The binder covers a patch of a CBS domain-containing protein from Kitasatospora, made up of one helix face with neighbouring loops and a little strand. This surface mixes small nonpolar side chains, aromatic rings and charged groups.

Target sequence: MAILMTPPTVATAAGTVGAVMAAPDYQITDDTSIDRANDVLRGANVPYLVLRDHDGRCSGLVTRAQLAPFLADPRLAERVPIRDVAHDQGPYAWPEMAVDTAAVAMQVRSLQAWPVVDDEGFLLGVLTPDRLARAVYEG

The binder is a 64-residue miniprotein that meets this patch with two helices.

Starting sequence: SRPLTKDERKEAKFIYWLMGEIEKLIAAGQAENKRLGYPDPDTERAIATGKAQHQALSIHVAAL

Co-folded model of the target and the binder:
Amino acid sequence: MAILMTPPTVATAAGTVGAVMAAPDYQITDDTSIDRANDVLRGANVPYLVLRDHDGRCSGLVTRAQLAPFLADPRLAERVPIRDVAHDQGPYAWPEMAVDTAAVAMQVRSLQAWPVVDDEGFLLGVLTPDRLARAVYEG
Amino acid sequence: SRPLTKDERKEAKFIYWLMGEIEKLIAAGQAENKRLGYPDPDTERAIATGKAQHQALSIHVAAL
């Protein structure tokens, strides 16, 4: 095991959001109905979905907890697009952002998952508290 | 002081925005303690955390 009080260049590479983000899992369009979004969450067994708009850019993220109140009314869930309940949660992270900045941002904003986007707003990955915690122990 | 690069301006803008969000949370905690009439221990801890985060971000952005 090498000395991991590392040169700043190595720490910068290991200390960026891009170095620790998870690959994107499941995405849906933001006009998908709430009940369909729930079907995807359950079928894929994931805790969240990233949303994209008509142009393919990230437009938000929804968790199972956020959908739960709306699923109590099946008629509503069938008719309401997810974008109406999943507000744009920007600004999003970017791959060059410092991990320490991202950790503060996620804590302050109470985020369970945070989309990481390129300069044009397309999804590159997802940052989670678990991924940040691993970066601290491994870095 | 030299001009900031594009990436440095992006991070600085984000950090200033984030510091503003922390200021709102600190103020909300202070208002809650005032409403309760005593310093709630959990709220006091959150305020102290926010102040430390705010200071760390201030130092980081100044170093860009």

The structures and binding effects described here are computed estimates that only experiments could confirm. Every mutation is in the binder, and each mutant is compared with the parent sequence, the best design so far.

Q: What does F14->H/L18->Y do?

A: Predicted affinity decreases sharply. On the binder's first helix, F14 nestles among target P91, W94, M97, T101, A105 and W114, while L18 covers target V104, A105 and V108. The more polar replacements probably suit this largely nonpolar surface poorly, and the mutant has no reliable placement.

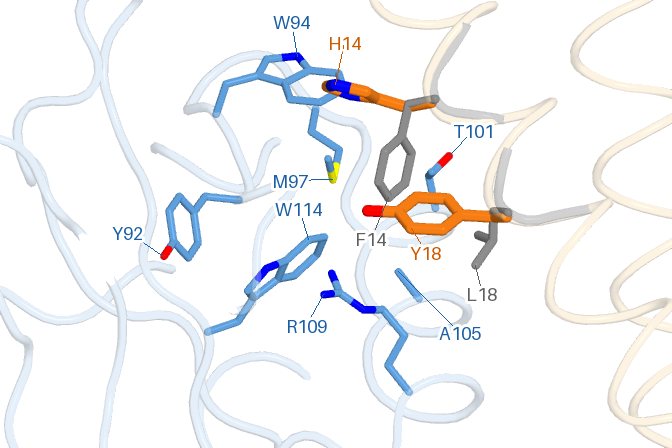
F14->H/L18->Y near target W94, M97, A105 and W114, with old side chains gray, new ones orange and target residues blue. These views use one predicted model apiece and draw its polar contacts as dashes; only those that persist from model to model count as bonds in the text.

Q: How does G50->L/H60->K, on the second helix, fare?

A: It is predicted to strengthen binding. H60 only grazes target T101, whereas K60 forms a salt bridge with target D100. L50 adds a light touch on target V108. The charge pair seems the likelier contributor, though neither mutation is tested alone. Both enter the parent sequence.

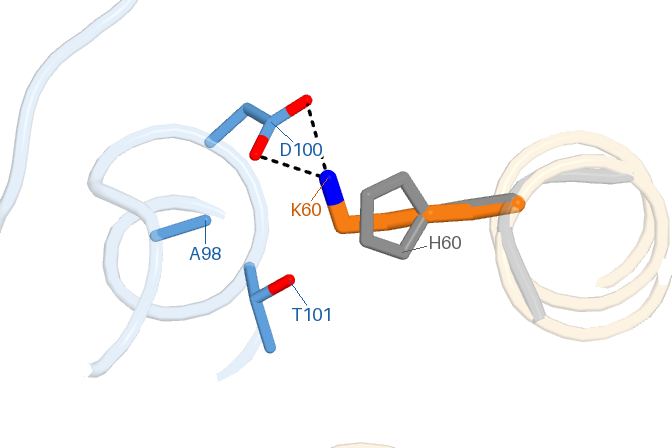
H60->K with target A98, D100 and T101.

Q: What follows from Q53->F/A56->F?

A: Predicted affinity increases. F53 gives up glutamine's hydrogen bond to target Q107 but lies against V104, Q107 and V108. F56 reaches target D100 and V104, where alanine has no lasting contact. Burying more surface plausibly outweighs the lost bond, and both mutations are kept.

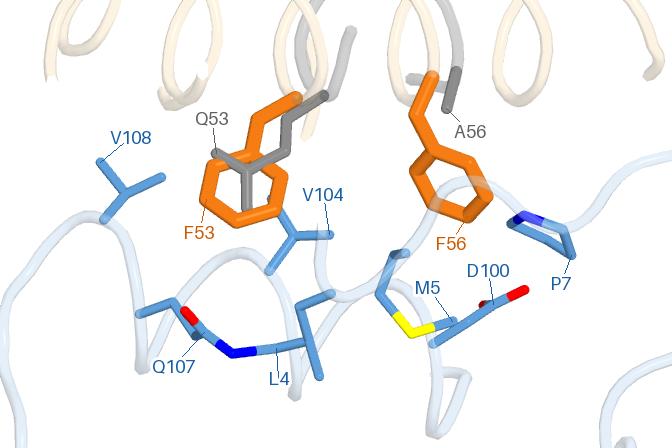
Q53->F/A56->F with target D100, V104, Q107 and V108.

Q: What about D7->N/F56->L?

A: Predicted affinity is essentially unchanged, so the parent sequence stays. N7 still touches target E96, without aspartate's like charge, while L56 loses target D100 and only brushes V104. A gain and a loss may cancel, or both may be small.

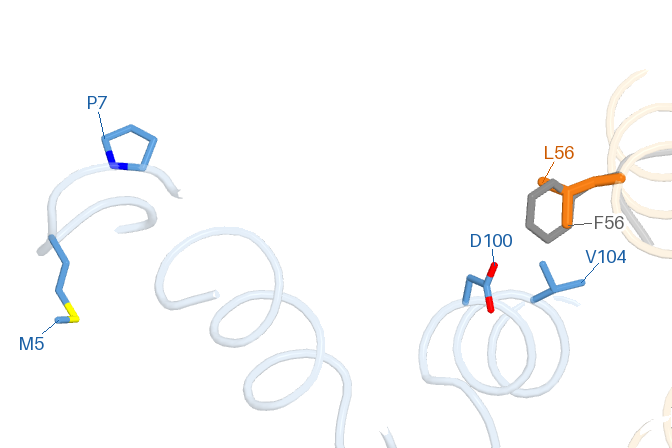
F56->L with target D100 and V104.

Q: How does F14->R/T49->S compare?

A: It is predicted to bind far more weakly, with no dependable bound arrangement. T49 has no regular partner on the target, so suspicion falls on arginine, which puts a charge where the F14 ring meets mostly nonpolar residues.

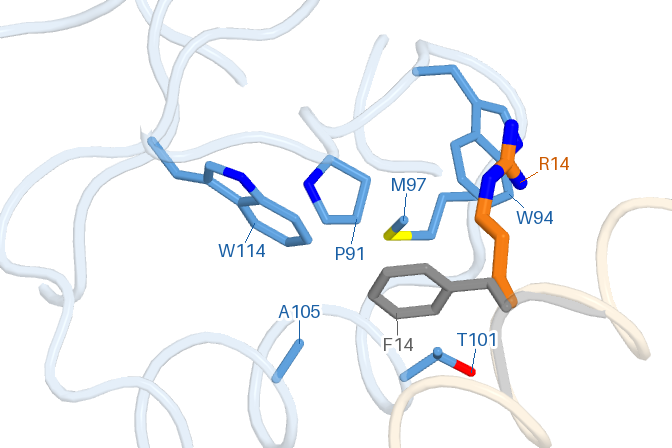
F14->R with target P91, W94, M97 and W114.

Q: What is the effect of L25->I/K60->D?

A: Predicted affinity decreases greatly, and the binder sits differently. Position 25 loses a faint contact with target V108, and position 60 loses its salt bridge. Aspartate there would probably repel target D100, which lysine attracts.

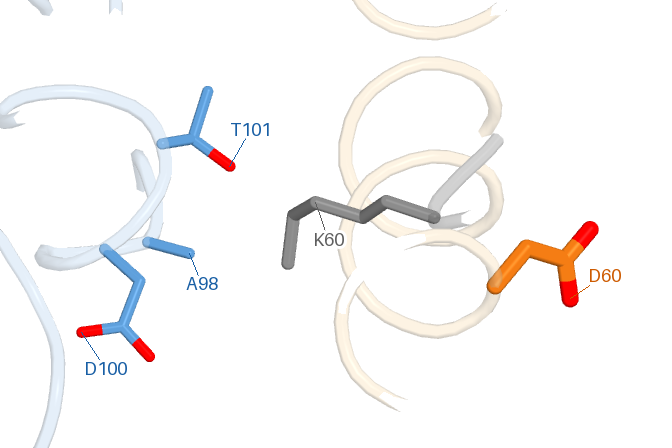
K60->D with target A98, D100 and T101.

Q: And I22->L/L57->Q?

A: This pair is predicted to weaken binding severely, leaving the binder's position uncertain. In the parent sequence, I22 rests on target V108 and L57 on target V104. Polar glutamine may be a poor partner for valine, and leucine's different branching may also matter.

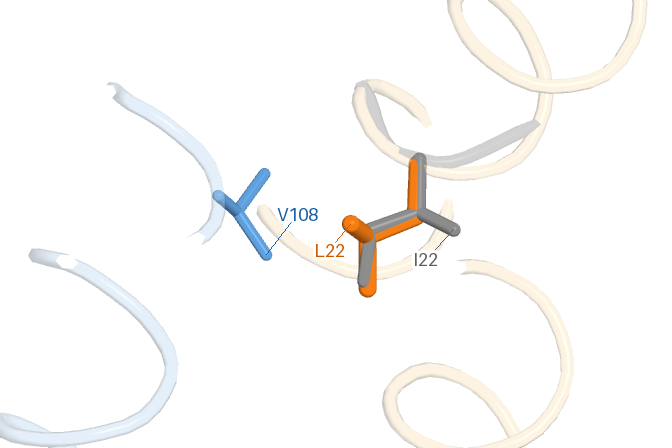
I22->L with target V108.

Q: What happens with K10->A/L18->I?

A: Predicted affinity decreases steeply, and no convincing complex emerges. K10 lies along target W94 and pairs with target D119, roles alanine cannot fill. Isoleucine keeps position 18 nonpolar but branches nearer the backbone, so it may fit the target helix less well.

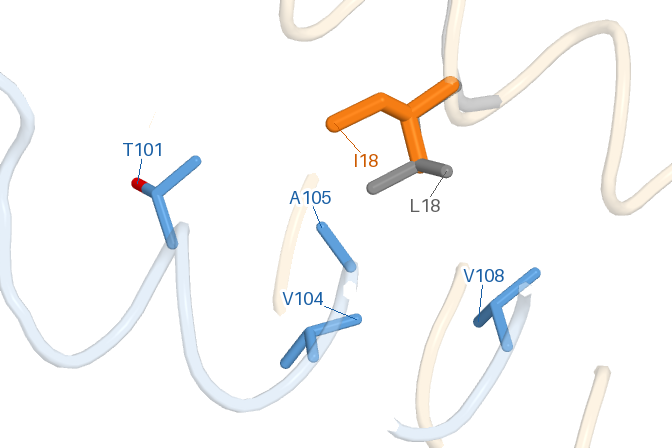
L18->I with target T101, V104, A105 and V108.

Q: Where does K6->E/L50->V lead?

A: The mutant is predicted to bind much more weakly and cannot be placed reliably. K6 only skims target D119, as L50 does target V108. Glutamate might repel D119, but such light contacts do not explain so large a loss.

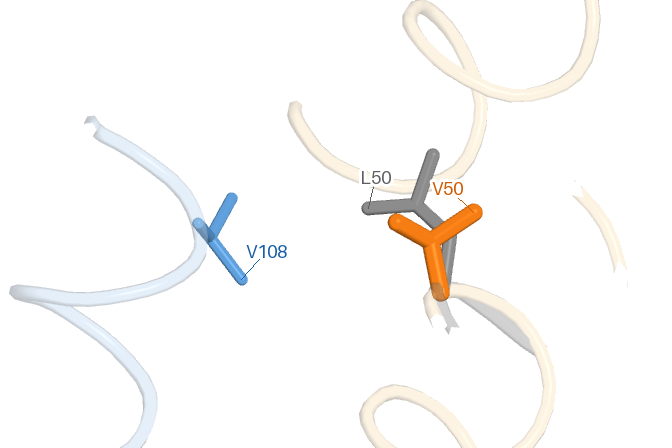
L50->V with target V108.

Q: What comes of E11->G/F14->L?

A: A large decrease in affinity is predicted, with no well-defined complex. E11 hydrogen-bonds to target T101 and the backbone of target A98. Glycine has no side chain to do this and tends to loosen helices. Leucine, though nonpolar, may not fill the space of the F14 ring.

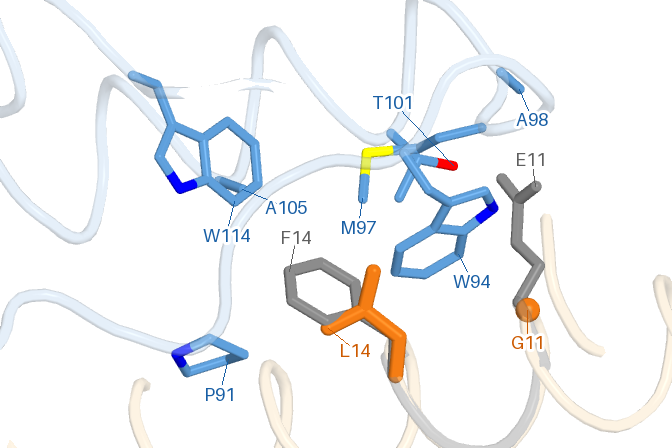
E11->G/F14->L with target W94, A98, T101 and W114.

Q: How does W17->P/F53->I turn out?

A: It is predicted to weaken binding greatly, and its placement is unresolved. W17 leans on target P91 and R109, while F53 spans target V104, Q107 and V108. Both aromatic side chains disappear, and proline probably also distorts the first helix.

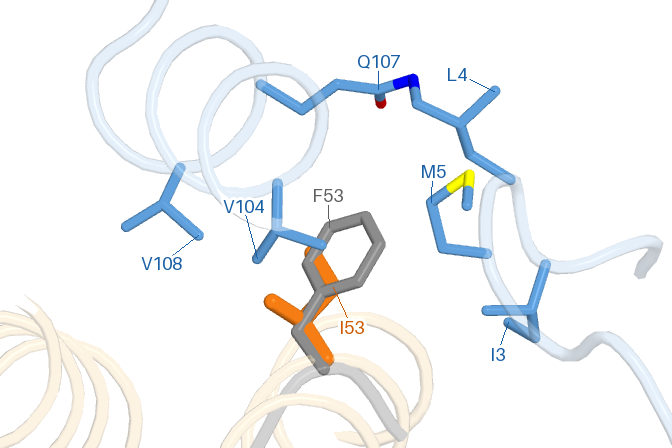
F53->I with target V104, Q107 and V108.

Q: What does K6->R/F56->R bring?

A: Predicted affinity holds about level, and the parent sequence is retained. R6 loses a marginal contact with target D119, and R56 only grazes target V104. As with leucine earlier, this suggests that the ring at position 56 is dispensable.

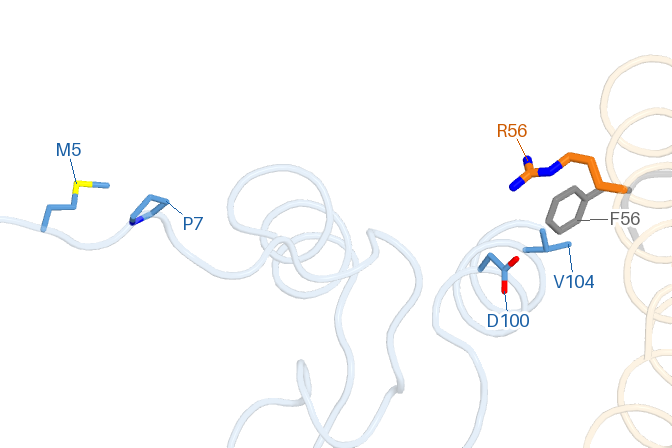
F56->R with target D100 and V104.

Q: What about T49->D/K60->Y?

A: Much weaker binding is predicted, with the binder repositioned. Position 49 has no stable target contact before or after. Tyrosine cannot replace the salt bridge from K60 to target D100, which may account for the loss.

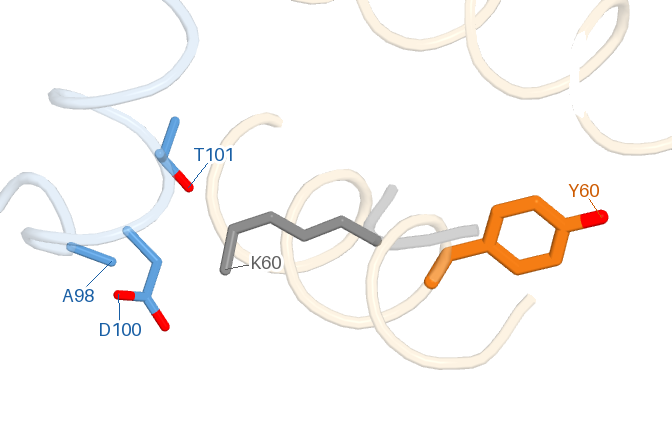
K60->Y with target A98, D100 and T101.

Q: How does E11->D/I15->P fare?

A: Predicted affinity decreases substantially. The shorter D11 loses the hydrogen bonds to target A98 and T101, and P15 loses a slight contact with T101. Binder D7 leaves the vicinity of target E96 and binder F56 now meets target V10, suggesting a shift, perhaps because proline disrupts the helix.

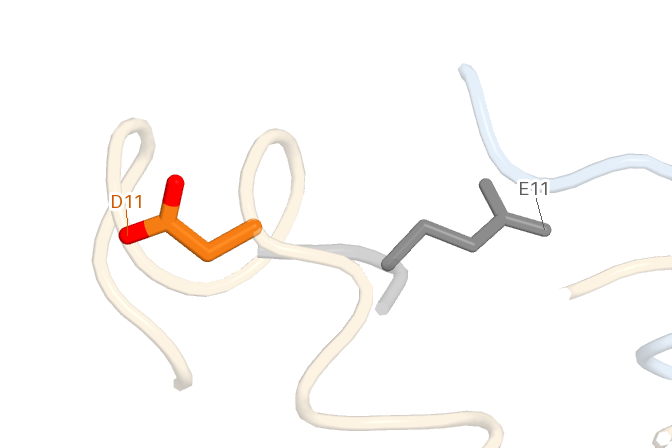
Close-up of E11->D in the binder.

Q: What results from K10->Q/F14->Q?

A: The mutant is predicted to bind far more weakly, with no trustworthy bound structure. Glutamine offers neither the charge that K10 presents to target D119 nor the broad nonpolar face of F14, so either loss could be responsible.

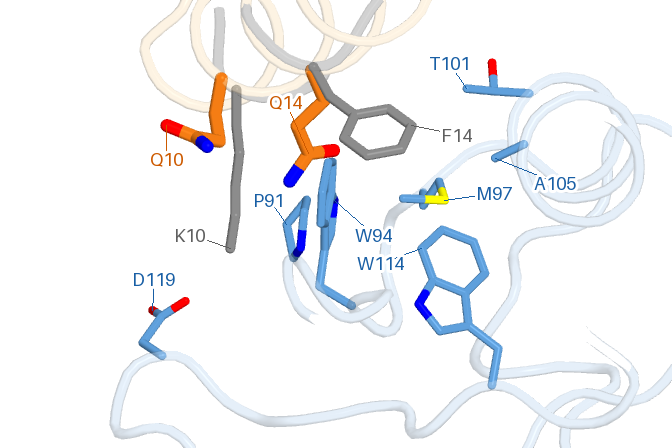
K10->Q/F14->Q with target W94, M97, W114 and D119.

Q: And K6->S/K60->N?

A: These mutations are predicted to weaken binding markedly, and the binder docks differently. Neither new residue holds a target contact. Since the K6 contact is lost harmlessly in an earlier mutant, the missing bridge to target D100 is the likelier cause.

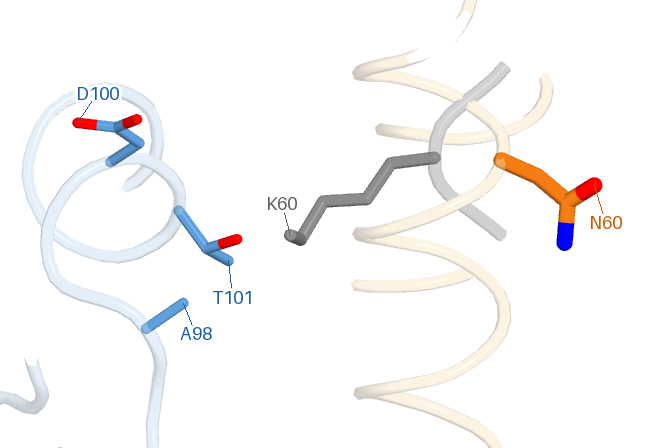
K60->N with target A98, D100 and T101.

The best design carries G50->L/Q53->F/A56->F/H60->K. It is predicted to bind far more tightly than the starting design, through a confidently modelled interface.

Final sequence: SRPLTKDERKEAKFIYWLMGEIEKLIAAGQAENKRLGYPDPDTERAIATLKAFHQFLSIKVAAL

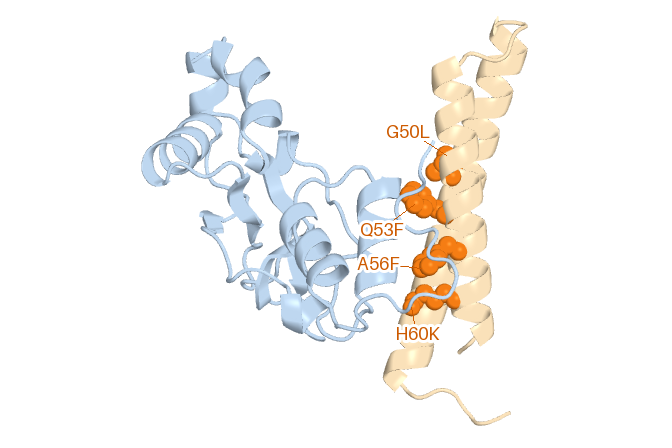
The whole final complex, with the target pale blue, the binder pale orange and side chains that differ from the start as orange spheres.

For this target, the predictions favor a nonpolar core with matched polar partners around it, although paired mutations leave individual contributions uncertain. On the binder's first helix, they favor phenylalanine at 14 against target W94, M97 and W114, tryptophan at 17 against target P91 and R109, and aliphatic L18 and I22 along the target helix. From the second helix, aromatic F53 and nonpolar L57 extend the cover over target V104 and V108, while position 56 tolerates more variety.

Around that core, they favor lysine at 60 for target D100, lysine at 10 for target D119, and glutamate at 11 to reach target A98 and T101. They argue against polar or smaller side chains in the core, losing the positive charge at 60, and putting proline or glycine into the contact face of the first helix.